A minibinder against a seryl-tRNA synthetase-like protein, one substitution at a time and in pairs

The starting design was a minibinder of 65 residues, set against a seryl-tRNA synthetase-like protein from Bacteria. Every structure and every outcome described here was computed, and nothing was measured at the bench.

Target sequence: MENNDRMKWEIVEHLGTISESKNHWTREVNIVSWNGREPKLDIRSWDPTHERMDRGSGTFTNEEAKTLSRILNEYYGGANK

Starting design: SMNKYLILQKDQDGKGTWTVFIMDDDGNDTFIARLKSKKEAKAFAKKHYGVDATNFDNTAIIKIQ

The binder met the target mainly through its four strands, with help from nearby loops. On strand 1, Tyr5 packed on the target's Met7 and hydrogen-bonded to its Asn35, while Gln9 reached the backbone of target Met53. In the loop that follows, Gln12 lay on target Trp25 and hydrogen-bonded to Asn23. Strand 2 supplied Phe21, against target Arg55, and Met23, against Met7 and Trp34. The next turn was acidic: Asp25 contacted target Asn35 and Arg37, and Asp26 formed salt bridges with Arg37 and Lys40. On strand 3, the backbone of Gly27 hydrogen-bonded to target Arg44, Asp29 formed a salt bridge with the same arginine, and Phe31 packed on Arg55. Strand 4 added Thr59 at target Arg52, Ile61 on Met7 and Trp9, and Lys63 paired with Asp5. The target surface is thus rich in arginine, with tryptophan and methionine between the charges. Each design below was compared with the best one so far, called the working design.

The first design carried a single substitution, Gln9 to Glu. Gln9, on strand 1, had used its side chain to hydrogen-bond to the backbone of target Met53. Predicted affinity fell sharply, and the working design stayed as it was. The model no longer placed the binder with confidence, so no new contacts can be read. The added negative charge may be at fault, since Met53 is followed by an acidic residue, Asp54.

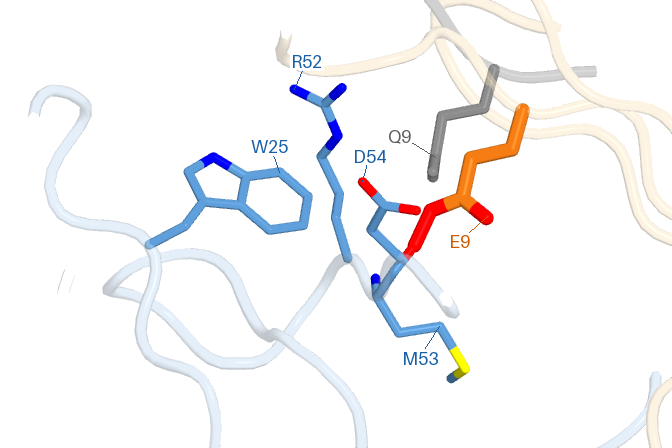
Gln9 to Glu, with the old side chain in gray, the new one in orange, and target residues including Arg52, Met53 and Asp54 in blue. Only one of the repeated predictions is pictured each time, with dashes for its possible hydrogen bonds; the description keeps to bonds found in a majority of the models.

The next design paired Asp24 to Lys with Gly27 to Asp. Asp24, at the end of strand 2, had made only slight contact with target Met7; Gly27, on strand 3, had hydrogen-bonded to target Arg44 through its backbone. Predicted affinity dropped a long way, and the working design was kept. Again the binding arrangement was uncertain. Giving Gly27 a side chain may have crowded the strand, but the pair cannot be separated.

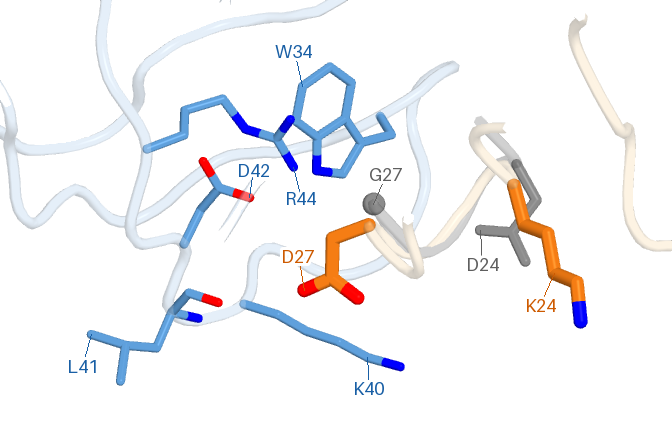
Asp24 to Lys and Gly27 to Asp, drawn with target Trp34, Lys40 and Arg44.

Asp25 to Glu and Lys63 to Met were then combined. Asp25 sat in the loop before strand 3, bonded to target Asn35 and packed on Asn35 and Arg37. Lys63, on strand 4, held a salt bridge with target Asp5. Predicted affinity was essentially unchanged, and the working design was not replaced. Glu25 kept a hydrogen bond to Asn35, now through its backbone, and Met63 only grazed Asp5 and Arg6. The contacts do not show why losing the salt bridge cost so little.

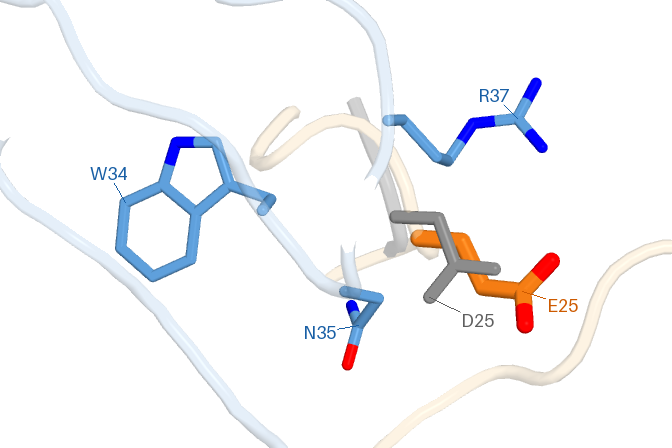
Asp25 to Glu, drawn with target Trp34, Asn35 and Arg37.

Tyr5 to Glu was tried alone. This strand 1 tyrosine had packed on target Met7 and hydrogen-bonded to Asn35. The change left predicted affinity about level, so the working design carried on unaltered. Glu5 still packed on Met7 and hydrogen-bonded to its backbone, while neighboring Asp25 gave up its packing on Asn35 and Arg37 for backbone hydrogen bonds to both. A polar side chain could apparently replace the ring here by finding a polar partner of its own.

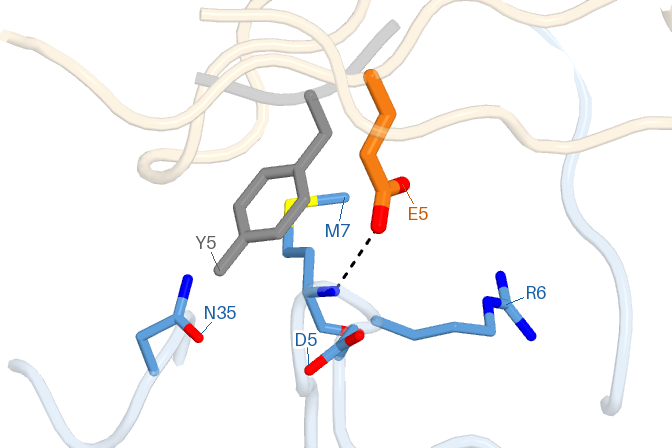
Tyr5 to Glu, drawn with target Asp5, Arg6, Met7 and Asn35.

Gln9 to Arg came together with Asp29 to Asn. Gln9 still bonded to the backbone of target Met53. Asp29, on strand 3, formed a salt bridge with target Arg44, packed on Arg55 and hydrogen-bonded to the backbone of Gly56. There was a steep fall in predicted affinity, and the working design held its place. No trustworthy contacts remained to compare. Both substitutions made the binder more positive opposite a surface full of arginines, which probably hurt, though neither was tested apart from the other.

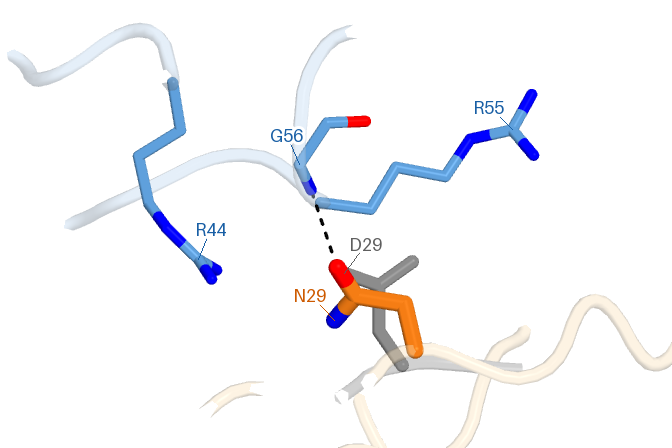
Asp29 to Asn, drawn with target Arg44, Arg55 and Gly56.

Tyr5 to Phe was joined by Gln12 to Ile. Tyr5 offered its ring to target Met7 and a hydrogen bond to Asn35; Gln12, in the loop after strand 1, bonded to Asn23 and packed on Trp25. Predicted affinity fell, and the substitutions were not carried forward. Phe5 packed on Arg6 and Met7 but lost the bond to Asn35, and Ile12 kept Trp25 while bonding to Asn23 only through its backbone. Both substitutions removed polar groups, a plausible cost that cannot be assigned to one of them.

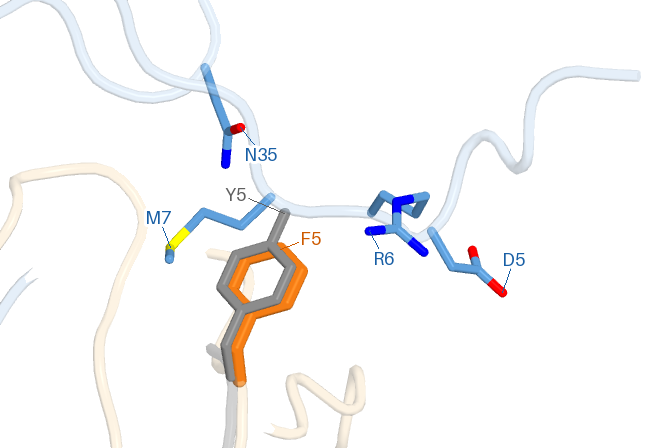
Tyr5 to Phe, drawn with target Arg6, Met7 and Asn35.

In the following design, Asp26 to Ile accompanied Gly27 to Met. Asp26 had formed salt bridges with target Arg37 and Lys40, and Gly27 had its backbone hydrogen bond to Arg44. Predicted affinity fell heavily, leaving the working design in place. The model gave no reliable placement for the new side chains. Isoleucine cannot pair with two positive charges, which may explain part of the loss; the larger residue at 27 may explain the rest.

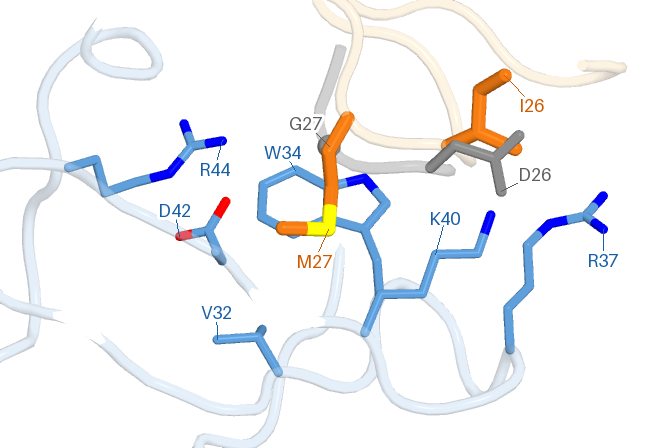
Asp26 to Ile and Gly27 to Met, drawn with target Trp34, Arg37, Lys40 and Arg44.

Tyr5 to His was made alongside Arg34 to Pro. Tyr5 contacted target Met7 and Asn35 as before, and Arg34, on strand 3, lay close to target Arg55, a pairing of like charges. Predicted affinity declined, and the working design remained. His5 packed on Met7 and bonded to the backbones of Asp5 and Met7, whereas Pro34 had no lasting contact. Removing the like charge brought no visible gain. Proline often disturbs strands, so it may have been the costlier change, but this pair does not settle the matter.

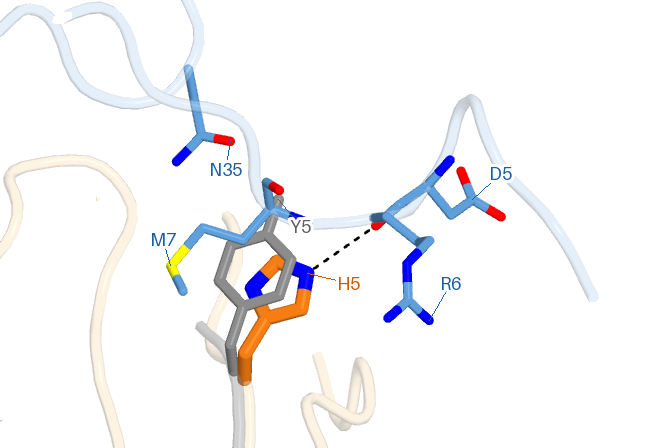
Tyr5 to His, drawn with target Asp5, Arg6, Met7 and Asn35.

Asp25 to Gln and Asp29 to Phe were introduced together. Asp25 touched target Asn35 and Arg37; Asp29 held its salt bridge to Arg44 and its contacts with Arg55 and Gly56. Predicted affinity went down, and neither substitution was kept. Gln25 packed on Arg37 alone. Phe29 packed on Met53, Asp54 and Arg55, but Arg44 lost its charged partner, and Phe31 came away from Arg55. Two negative charges had gone from a site that faces positive ones, which is the likeliest reason.

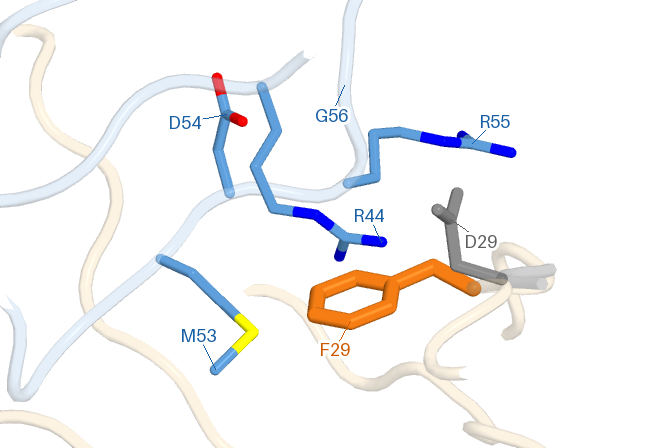
Asp29 to Phe, drawn with target Arg44, Met53, Asp54 and Arg55.

Another design combined Met2 to Phe with Gly27 to Phe. Met2, near the start of the chain, had made only faint contact with target Arg37, while Gly27 still bonded to Arg44 through its backbone. Predicted affinity fell far below that of the working design, which was retained. No dependable contacts could be listed. The bulk of phenylalanine at 27 is a reasonable suspect, with the change at Met2 as an untested accomplice.

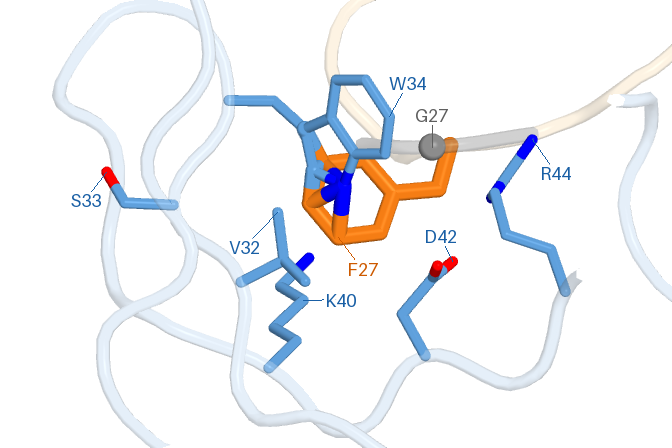
Gly27 to Phe, drawn with target Trp34, Lys40 and Arg44.

Asp25 to His was next paired with Lys63 to Tyr. Asp25 bonded to target Asn35 and packed on it and Arg37; Lys63 formed its salt bridge with Asp5. Predicted affinity rose, and this became the working design, with both substitutions carried forward. His25 still packed on Asn35 and Arg37, with a backbone hydrogen bond to Asn35. Tyr63 packed on Asp5 and Arg6, and nearby Ile61 gained contacts with Asn3 and Asn4 while losing Trp9. The broad ring at 63 may have helped by covering Arg6, though the pair was not split.

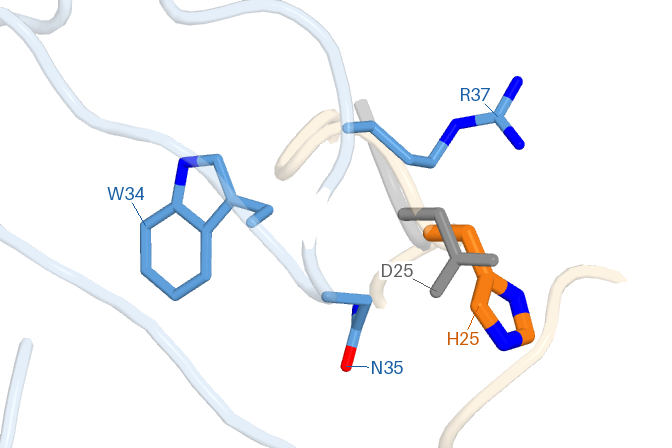
Asp25 to His, drawn with target Trp34, Asn35 and Arg37.

Asn58 to Lys and Thr59 to Leu were added to this new working design. Asn58, in the loop before strand 4, had only brushed target Glu2 and Arg52, and Thr59 had hydrogen-bonded to Arg52. Predicted affinity fell, so both were dropped. Contacts had actually increased: Lys58 and Leu59 each packed on Arg52 and bonded to Glu2 through their backbones. Yet Lys58 also placed a positive charge beside Arg52, a likely penalty that the extra packing did not offset.

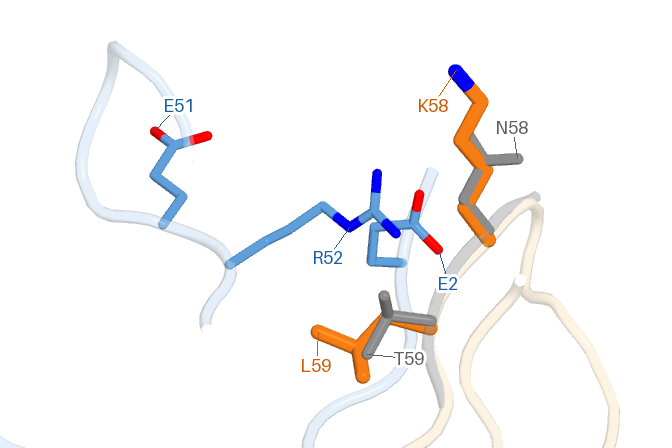
Asn58 to Lys and Thr59 to Leu, drawn with target Glu2, Glu51 and Arg52.

Asp29 to Val was tried with Thr54 to Val. In the working design Asp29 now formed salt bridges with both Arg44 and Arg55 of the target, and Thr54, in a loop, bonded to Asn3 through its backbone. Predicted affinity collapsed, and the working design stood. The pose was too uncertain to read. Valine cannot answer the two arginines, the probable main loss, though the change at Thr54 came with it.

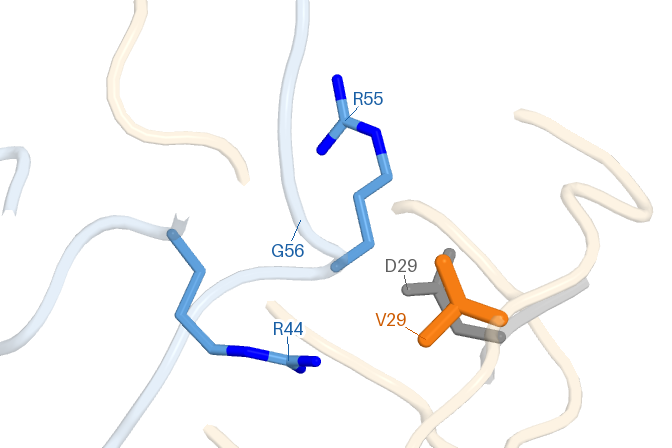
Asp29 to Val, drawn with target Arg44, Arg55 and Gly56.

Phe21 to Tyr and Tyr63 to Phe formed the next pair. Phe21, on strand 2, packed on target Arg55, and Tyr63 packed on Asp5 and Arg6. Predicted affinity slipped below the working design, which was kept. Tyr21 still packed on Arg55, but Phe63 touched only Asp5. Losing the hydroxyl group at 63 may have mattered in this polar corner; the contacts cannot divide the blame.

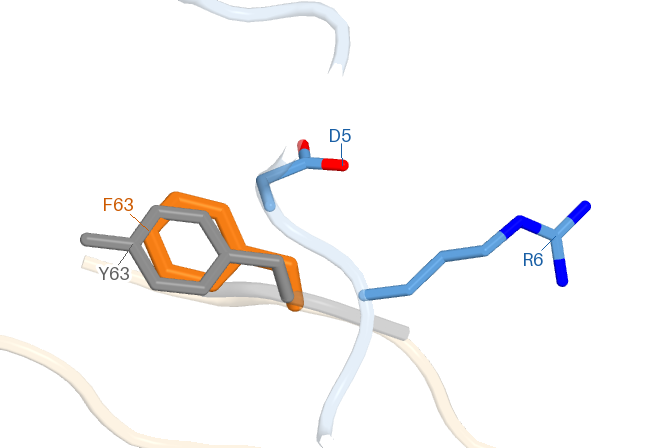
Tyr63 to Phe, drawn with target Asp5 and Arg6.

His25 to Asp, which restored the original residue, was combined with Thr59 to Phe. His25 packed on target Asn35 and Arg37, and Thr59 hydrogen-bonded to Arg52. Predicted affinity rose, and the working design now had Asp25 and Phe59 as well as Tyr63. Asp25 regained its side-chain bond to Asn35. Phe59 packed on Arg52 and Met53, Met23 also reached Met53, and Ile61 returned to Trp9. The larger hydrophobic surface at 59 probably contributed, but the return of Asp25 may have too.

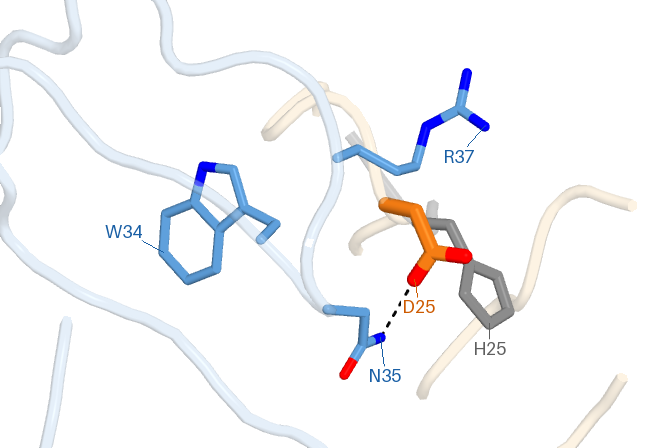
His25 to Asp, drawn with target Trp34, Asn35 and Arg37.

Gln12 to Leu was coupled with Phe21 to Thr. Gln12 bonded to target Asn23 and packed on Asn23 and Trp25, while Phe21 packed on Asp54 and Arg55. Predicted affinity fell by a wide margin, and the working design was unchanged. Leu12 kept only Trp25, and Thr21 kept only Arg55. Each residue had lost part of its reach, one in polarity and the other in size, and the two losses cannot be weighed separately.

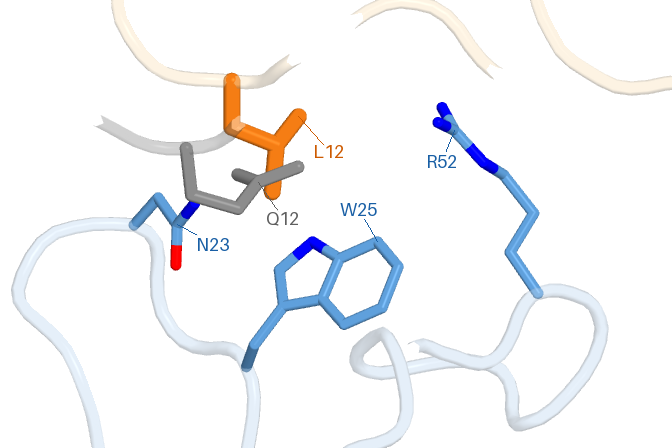
Gln12 to Leu, drawn with target Asn23, Trp25 and Arg52.

Asn58 to Asp was made by itself. Asn58 had made only marginal contact with target Glu2 and Arg52. Predicted affinity rose, and the substitution was carried into the working design. Asp58 formed a salt bridge with Arg52, the simplest explanation for the gain. Around it, Gln12 bonded to Trp25, and Tyr5 packed on Arg6 but gave up its hydrogen bond to Asn35.

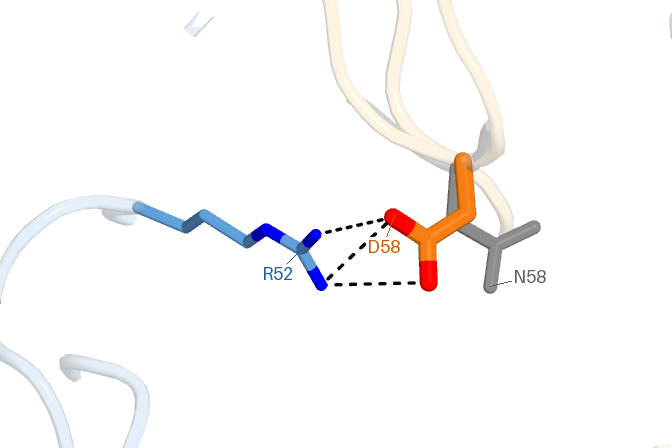
Asn58 to Asp, drawn with target Arg52.

That design was the overall best, with a predicted affinity far above that of the starting design. It differed from the start by three substitutions: Asn58 to Asp, Thr59 to Phe and Lys63 to Tyr.

Final design: SMNKYLILQKDQDGKGTWTVFIMDDDGNDTFIARLKSKKEAKAFAKKHYGVDATNFDDFAIIYIQ

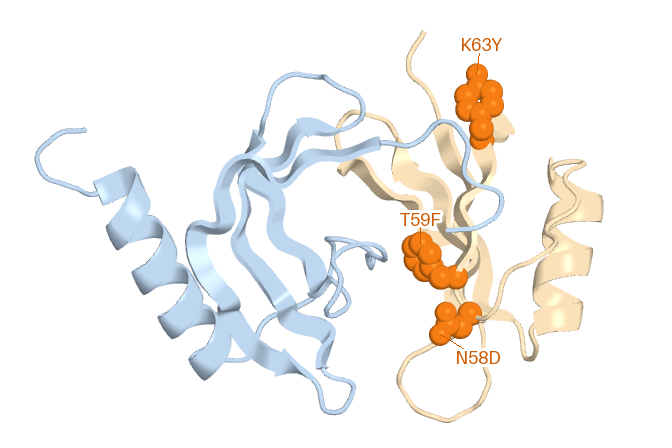
The whole final complex, with the target in pale blue, the binder in pale orange, and the side chains that differ from the start as orange spheres.

Taken together, the predictions favor a binder that meets this target's arginines with negative charge and its exposed methionines with hydrophobic surface. Asp58 is the clearest case, because it was tested alone: an acid suits the place beside target Arg52, and lysine there, tried with another change, did not. Asp29, facing Arg44 and Arg55, and Asp26, facing Arg37 and Lys40, are best left acidic; every design that replaced either did worse, though always with a second substitution present. Gln9 should stay, since even the close change to glutamate, made alone, was costly.

Gly27 is best kept as glycine. Aspartate, methionine and phenylalanine all coincided with sharp predicted losses, each time with a different partner. At 59, phenylalanine over Arg52 and Met53 looks favorable, and at 63 tyrosine seems a better choice than lysine or phenylalanine, but both judgments rest on paired changes. Gln12 and Phe21 appear worth keeping, for polar contact and packing beside Trp25 and for aromatic cover on Arg55, with the same caution.

Positions 5 and 25 are more forgiving. Glutamate replaced Tyr5 at no predicted cost, and position 25 accepted more than one polar residue, with aspartate in the best design. What to avoid is positive charge near Arg52, loss of the acids opposite the arginines, and any side chain at 27.